The surface that this binder covered on its target, a DUF1877 family protein from Cellulosimicrobium, ran from the N-terminus across a patch of aromatic and aliphatic side chains on helices and strands, with acidic loops alongside. The binder was a helical minibinder of 93 residues that met this surface with its second and third helices.

Target sequence: MGILTDYFAAPDDTRAATAAALGPDSPDPLTSQPAFATVELKGIDPFVVAGTLTSLLTDRPYAEVTADARHGSLVATAGDEGPWVVSVTDTLVGALAGATPAALDEVAVRWAATEELEGSDPADLADALHRLSALCARADDAGHRLYCWTSL

Starting binder sequence: SKEKEKILKQLKKQKKFLKAAIKKAEDKKKEELLKYAKRLLFDQREFYDQVANGLPGAIDNYKIFAGMMKYFFKDFMEEFPNFPFTEDELFNN

Modelled complex:
């Protein structure tokens, strides 16, 4: 029973919403390329797990960073049991885009030690953070925002 | 508000269900169900706090958690059909 959590960059909520039914990796029928720049992650939910990551990266309290209106906020759904597209905070995007590789590796260790990620390998989480950081840097450069597609 | 109070009541019952489901899954060594129930219990706290604190969009966001809960409830009750919880008490009260 695994949850797909695919993170992707889009220019705005309206464009991001189009990913709900088929996912952000689905080929654009005009170009045959994926519709959105995407990092496929499993079990990296955009709620508690992403909130804890934001707190670790920024050294701000969890309650503060997750009070942001974009944190895990519903953008679109394909049905009562999903898939869903939720927004990701600009705080997290900026923190990931601005982090050095060494800082990402250090944060991965701390992130792996959290209760909600029990059993996770810090090396796998570090790989996820490096891929997310690259996606966030591209999003910042393009003036895009980040979203998470969640499928059951 | 009335909608807020209804959702908080559902989230409290869902928390009760998840704690009981965790114990049942541990006892019966159902590791995948156990892992998913534990993850949902952490999420339950976040969605509860969003609604309780009146964050913008919290009621709409709860629909995501409710969907995840319904999916898990279906899978869990297929494995344990006599478990003493009902769909109505989790999602319609």
């Amino acid at each position: 029973m695994g949850i797909l959590t695919d993170y992707f960059a889009a220019p705005d909520d309206t464009r991001a919403a189009t990913a709900a039914a088929l996912g952000p990796d689905s080929p654009d029928p005009l170009t045959s390329q994926p519709a959105f720049a995407t990092v496929e992650l499993k079990g990296i939910d955009p709620f508690v797990v992403a909130g804890t990551l934001t707190s670790l990266l920024t050294d701000r309290p969890y309650a503060e960073v997750t009070a942001d209106a974009r944190h895990g906020s519903l953008v679109a759904t394909a049905g009562d049991e999903g898939p869903w597209v939720v927004s990701v905070t600009d705080t997290l995007v900026g923190a990931l885009a601005g982090a050095t590789p060494a800082a990402l590796d250090e944060v991965a260790v701390r992130w792996a030690a959290t209760e909600e990620l029990e059993g996770s390998d810090p090396a796998d989480l570090a790989d996820a953070l490096h891929r997310l950081s690259a996606l966030c840097a591209r999003a910042d450069d393009a003036g895009h925002r980040l979203y998470c597609w969640t499928s059951l | 508000s009335k909608e807020k109070e209804k959702i908080l009541k559902q989230l409290k019952k869902q928390k009760k269900f998840l704690k009981a489901a965790i114990k049942k899954a541990e006892d019966k060594k159902k590791e995948e169900l156990l892992k998913y129930a534990k993850r949902l219990l952490f999420d339950q706290r976040e969605f509860y706090d969003q609604v309780a604190n009146g964050l913008p969009g919290a009621i709409d966001n709860y629909k995501i958690f409710a969907g995840m809960m319904k999916y898990f409830f279906k899978d869990f009750m297929e494995e344990f059909p006599n478990f003493p919880f009902t769909e109505d008490e989790l999602f319609n009260n």

All structures and outcomes here came from computed predictions, and none was measured. Each design made one mutation in the best design so far and was compared with it.

## Design 1: Ile64 to Trp

Ile64, on binder helix 3, lay against the target's Phe47, Leu74 and Trp84. Changing it to Trp was expected to lower affinity sharply. The indole reached target Asp45 and hydrogen-bonded to Thr150, but it left Leu74 and the binder shifted position, suggesting that the ring was too bulky for the original fit.

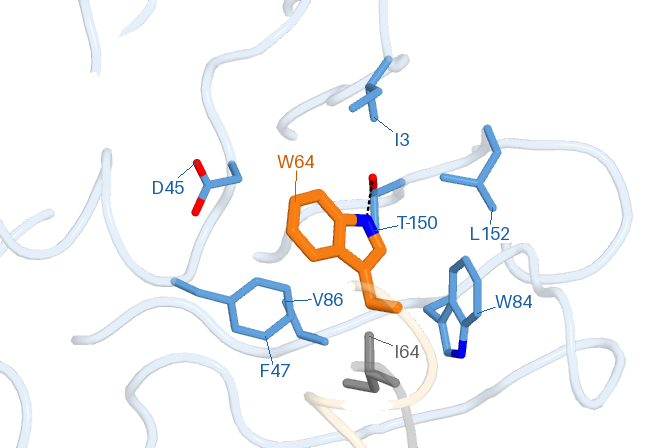
Ile64 to Trp, with the old side chain in gray, the new one in orange, and target residues including Phe47, Trp84 and Thr150 in blue. Throughout, dashed lines are the polar contacts of just the one model drawn; only those that persist from model to model count as bonds in the text.

## Design 2: Asn61 to Gln

Asn61, also on binder helix 3, touched target Ser73 and hydrogen-bonded to the backbone of Leu74. As a result of its mutation to Gln, much predicted affinity was lost. The amide now bonded to the backbone of target His71 and Gly72, while binder Glu46 lost its bond to the backbone of target Val48. The extra methylene probably carried the amide past its better partner.

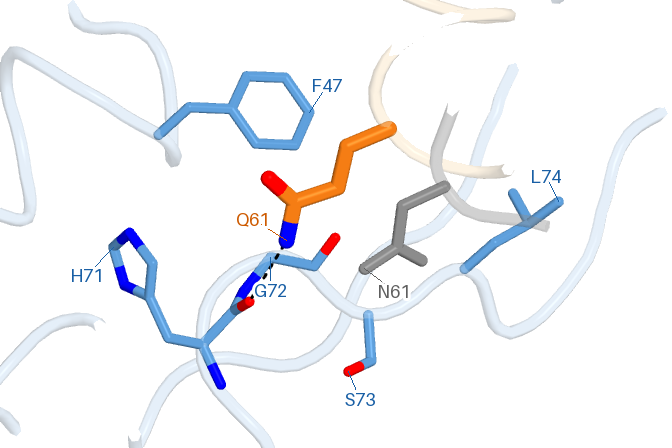
Asn61 to Gln beside target Phe47 and the stretch from His71 to Leu74.

## Design 3: Ile64 to Phe

Phe replaced binder Ile64 among the target's Phe47, Leu74 and Trp84. When this was modeled, the complex was strongly destabilized. The binder could not be placed reliably, so there were no new contacts to interpret. A flat ring may have suited this hydrophobic site less well than a compact, branched side chain.

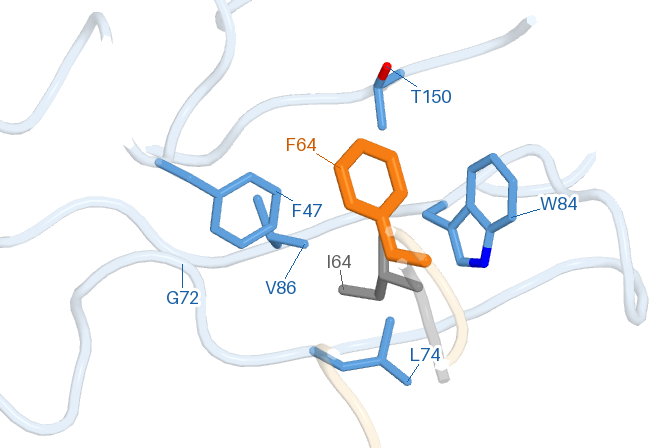
Ile64 to Phe with target Phe47, Leu74, Trp84 and Val86.

## Design 4: Glu32 to Trp

Glu32, on binder helix 2, rested against target Met1 and hydrogen-bonded to its backbone. Once Trp was introduced, the design became a far weaker binder in the prediction. No trustworthy arrangement of the complex emerged. Losing the carboxylate, adding bulk beside the target's N-terminus, or both could have been responsible.

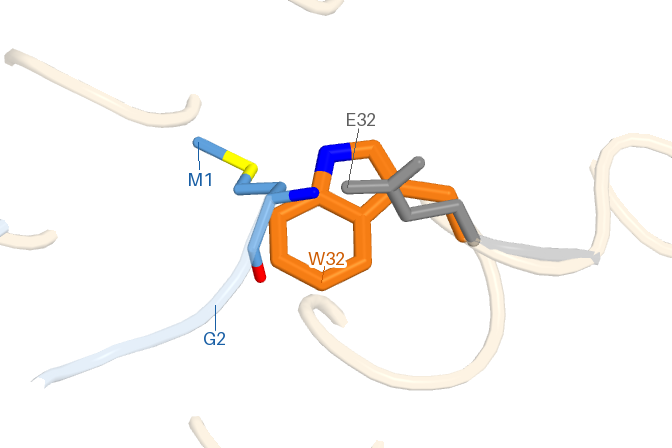
Glu32 to Trp, laid onto the earlier design's pose, near target Met1 and Gly2.

## Design 5: Tyr36 to Phe

Tyr36, a turn further along binder helix 2, contacted target Met1 and Ile3. Mutation to Phe removed only its hydroxyl, and the computed call was far better. The ring kept the same partners, while binder Glu32 stopped packing against target Met1 and binder Glu46 lost contact with target Val48. These contacts did not explain the gain, though a hydroxyl may have been costly to bury beside nonpolar side chains. This became the best design so far, and Phe36 was carried forward.

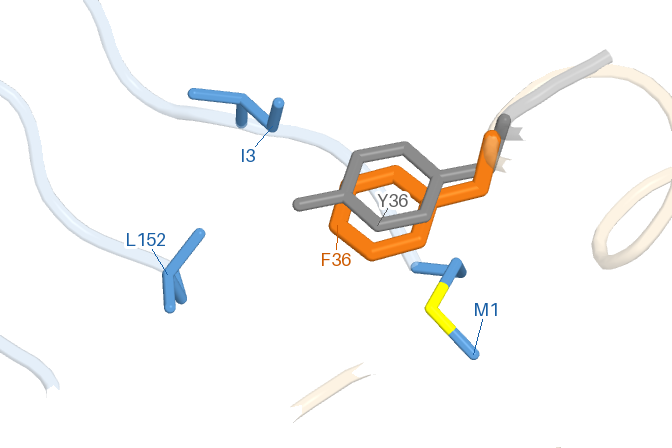
Tyr36 to Phe with target Met1, Ile3 and Leu152.

## Design 6: Met68 to Ile

Met68, on binder helix 3, sat against target Trp84 and Leu152. For this binder, changing it to Ile was predicted to hinder binding. Ile kept those partners and added target Ile3, so lost contacts were not the explanation. Flexible methionine perhaps followed the surface more comfortably than a stiffer side chain could.

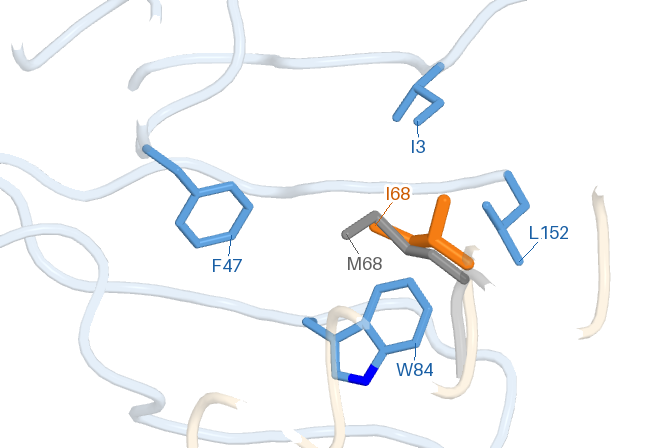
Met68 to Ile among target Ile3, Phe47, Trp84 and Leu152.

## Design 7: Phe42 to Val

Phe42, on binder helix 2, lay across target Val48, Glu115 and Glu116. Replacing it with Val was expected to lower affinity. Val still touched Val48 and Glu115 but fell short of Glu116, and a salt bridge appeared between binder Lys38 and target Glu118. Glutamates have nonpolar methylenes beneath their charged tips, which the broad ring probably covered better.

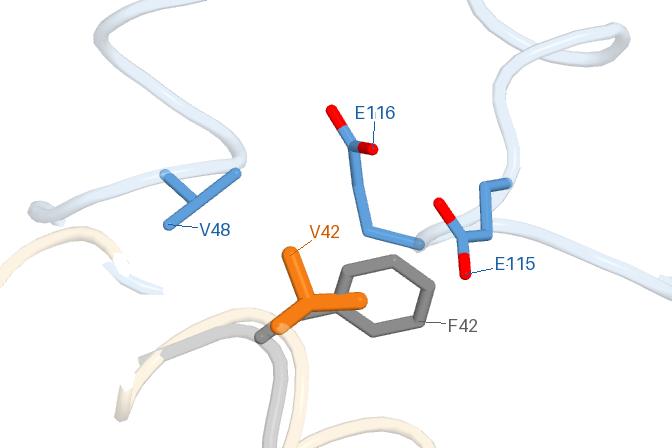
Phe42 to Val beside target Val48, Glu115 and Glu116.

## Design 8: Lys74 to Asn

Lys74, on binder helix 3, formed a salt bridge with target Glu81. With its mutation to Asn, predicted affinity was neither appreciably gained nor lost. Asn only grazed Glu81, so the bridge seemed to be worth little, as is common when water competes for the charges. Lys74 was retained.

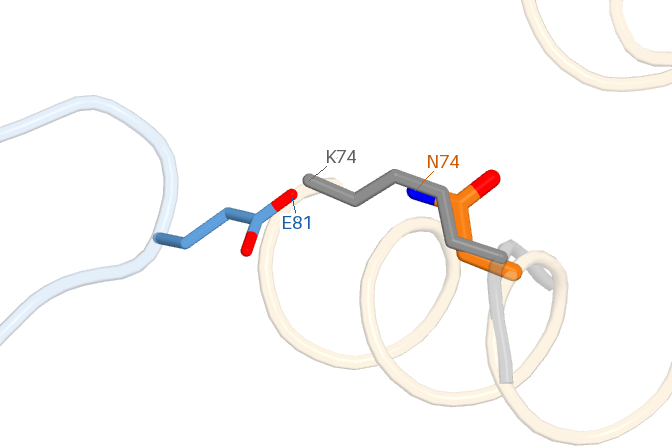
Lys74 to Asn near target Glu81.

## Design 9: Ile64 to Ala

This mutation cut binder Ile64, which touched target Phe47, Leu74 and Trp84, back to a methyl group. When it was modeled, the complex was greatly destabilized. The prediction gave no dependable binding geometry, but Ala was probably too small to fill the space among those hydrophobic residues.

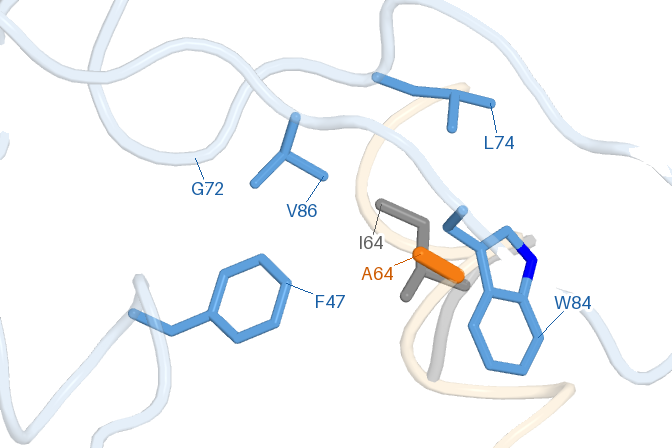
Ile64 to Ala with target Phe47, Leu74, Trp84 and Val86.

## Design 10: Phe42 to Ala

Here binder Phe42 gave up the ring that covered target Val48, Glu115 and Glu116. Once Ala was introduced, the design was predicted to be a weaker binder. Ala reached only Val48, although binder Arg39 now leaned on target Val49 and Glu116. As with Val at this position, reduced coverage was the likely cost.

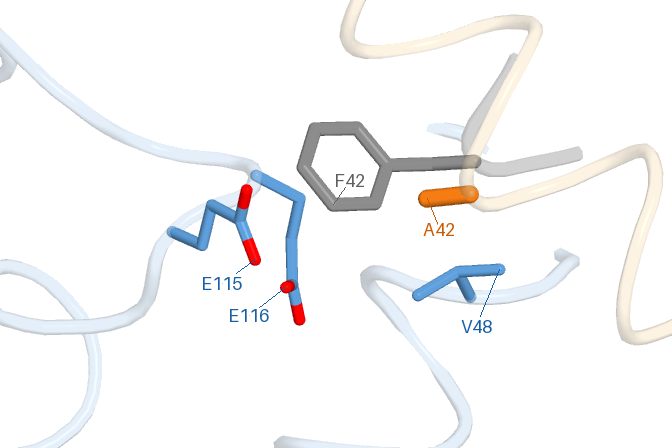
Phe42 to Ala beside target Val48, Glu115 and Glu116.

## Design 11: Phe42 to Lys

Lys put a positive charge where binder Phe42 had met target Val48, Glu115 and Glu116. The computed call was far worse. Lys kept all those neighbors and even formed a salt bridge with Glu115, yet its setback exceeded those of Val and Ala. The site apparently favored a broad nonpolar face, and the bridge may not have repaid the cost of stripping water from a charge near Val48.

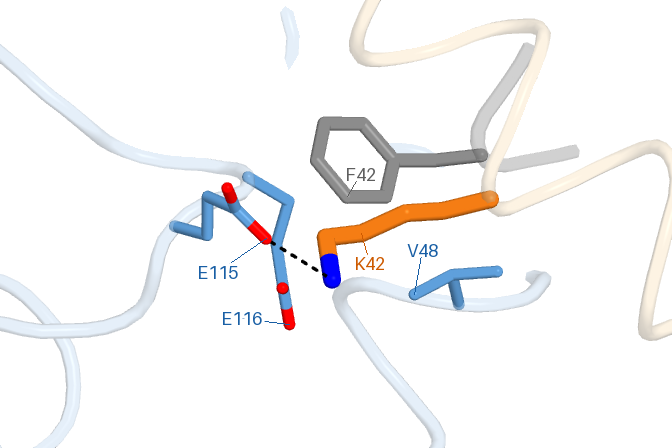
Phe42 to Lys beside target Val48, Glu115 and Glu116.

## Design 12: Gly67 to Asp

Gly67, on binder helix 3, made only glancing contact with target Asp80, Glu81, Trp84 and Leu152. For this binder, Asp in its place was predicted to hinder binding severely. The binder's placement was too uncertain to interpret. A side chain here may have crowded the target, with repulsion from Asp80 and Glu81 a possible further penalty.

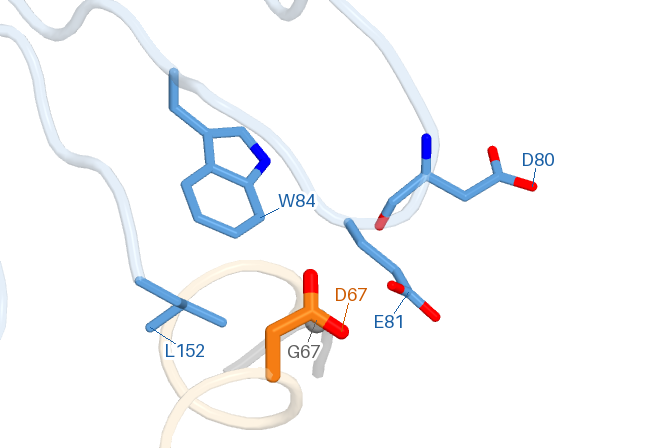
Gly67 to Asp with target Asp80, Glu81, Trp84 and Leu152.

## Design 13: Met68 to Phe

Binder Met68, lying against target Trp84 and Leu152, was changed to Phe. The mutation was expected to lower affinity. The ring kept those contacts and also reached target Ile3 and Phe47. As with Ile, touching more of the target did not mean fitting it better, which again suggested that methionine's slim, adaptable shape mattered.

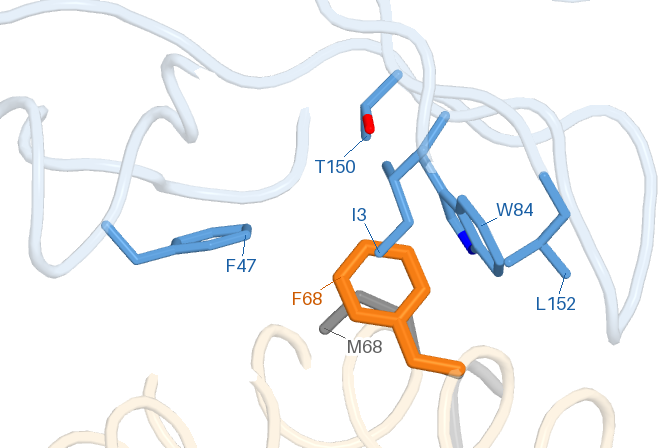
Met68 to Phe among target Ile3, Phe47, Trp84 and Leu152.

## Design 14: Glu46 to Thr

In the best design so far, Glu46 on binder helix 2 hydrogen-bonded to target Tyr62 and His71. As a result of its mutation to Thr, a great deal of predicted affinity was lost. Thr kept the bond to Tyr62 but no longer reached His71, while binder Leu55 gained contact with target Ala67. The short side chain probably left too much of this site unengaged.

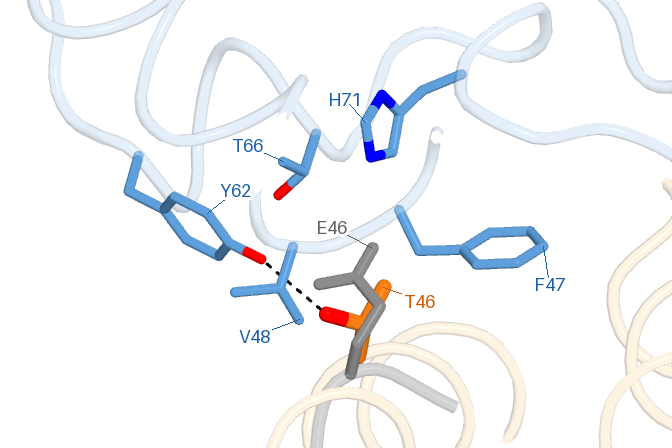
Glu46 to Thr with target Phe47, Val48, Tyr62, Thr66 and His71.

## Design 15: Gly67 to Ile

Binder Gly67, which just brushed target Asp80, Glu81, Trp84 and Leu152, was replaced with Ile. With this mutation introduced, the modeled design became a much weaker binder. Ile pressed against Glu81 and Trp84, but binder Met68 lost its contact with Trp84 and binder Lys74 lost its salt bridge to Glu81. Since charged and nonpolar replacements both fared badly, lack of room was the likeliest shared cause.

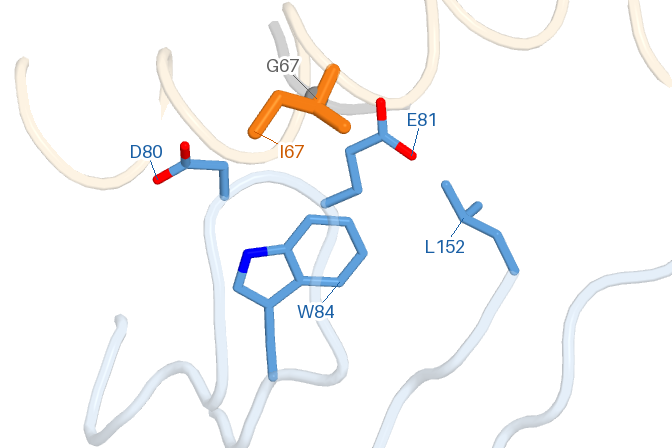
Gly67 to Ile with target Asp80, Glu81, Trp84 and Leu152.

## Design 16: Glu46 to Tyr

Tyr replaced binder Glu46, the hydrogen-bonding partner of target Tyr62 and His71. For this binder, the mutation was predicted to help binding. Those bonds disappeared, and the ring instead settled against target Phe47, Val48, Thr66 and His71. Binder Gln50 also bonded to the backbone of target Thr66, and binder Leu55 met target Ala67. Broad packing, which the short Thr could not offer, seemed to outweigh the lost polar contacts. This became the best design so far, carrying Tyr46 forward with Phe36.

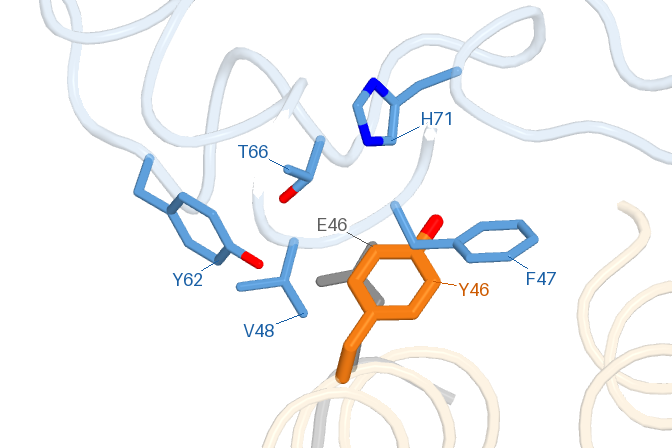
Glu46 to Tyr with target Phe47, Val48, Tyr62, Thr66 and His71.

## Design 17: Asp60 to Glu

Asp60, on binder helix 3, scarcely reached target Leu74. Lengthening it to Glu was expected to leave affinity essentially intact. Glu likewise only skimmed Leu74, suggesting that either acid sat at the margin of the interface. Asp60 stayed.

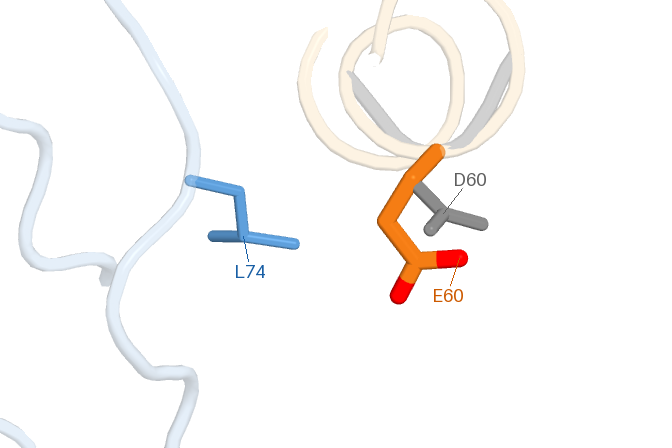
Asp60 to Glu near target Leu74.

## Design 18: Ile64 to Tyr

Binder Ile64 still nestled among target Phe47, Leu74 and Trp84. When its mutation to Tyr was modeled, the complex was destabilized. Tyr reached target Val86 and hydrogen-bonded to Thr150 but gave up Leu74, and binder Gln50 lost its bond to target Thr66. As with Trp, a new hydrogen bond apparently could not make up for a poorer match in shape, and Ile64 was kept.

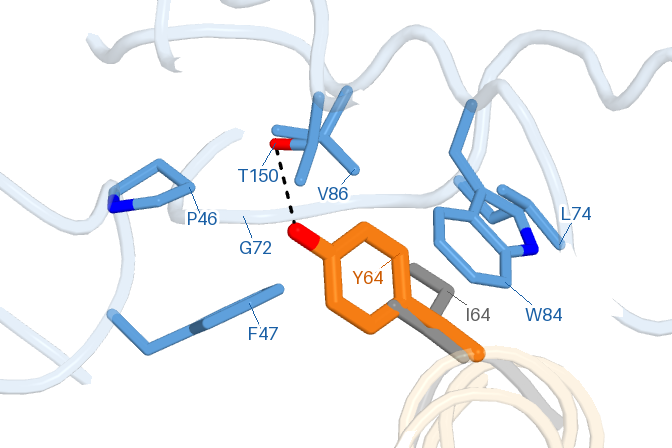
Ile64 to Tyr with target Phe47, Leu74, Trp84, Val86 and Thr150.

## What the target wanted

The best design overall was design 16, which combined Tyr36 to Phe with Glu46 to Tyr. It was predicted to bind far better than the start, and its interface was modeled with confidence.

Final binder sequence: SKEKEKILKQLKKQKKFLKAAIKKAEDKKKEELLKFAKRLLFDQRYFYDQVANGLPGAIDNYKIFAGMMKYFFKDFMEEFPNFPFTEDELFNN

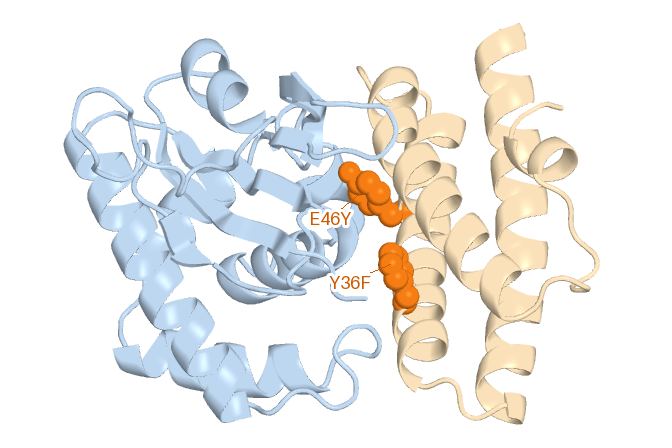
The whole final complex, with the target in pale blue, the binder in pale orange, and the changed side chains, Phe36 and Tyr46, as orange spheres.

The predictions favored aromatic side chains along binder helix 2: Phe rather than Tyr at 36 against target Met1 and Ile3, Phe at 42 across target Val48, Glu115 and Glu116, and Tyr at 46 against target Phe47, Val48, Thr66 and His71. On binder helix 3 they favored a close match in size and shape: Asn at 61 to meet the backbone of target Leu74, Ile at 64 among target Phe47, Leu74 and Trp84, Gly at 67 where room seemed scarce, and flexible Met at 68 against target Trp84 and Leu152. Binder positions 60 and 74 each tolerated the one substitution tried.

In the binder, the predictions argued against Trp at 32, small residues or Lys at 42, Thr at 46, a longer amide at 61, aromatic rings or Ala at 64, added side chains at 67, and stiffer hydrophobic residues at 68. Despite the target's acidic loops, they favored well-fitted nonpolar packing over an extra salt bridge or hydrogen bond gained at the expense of that fit.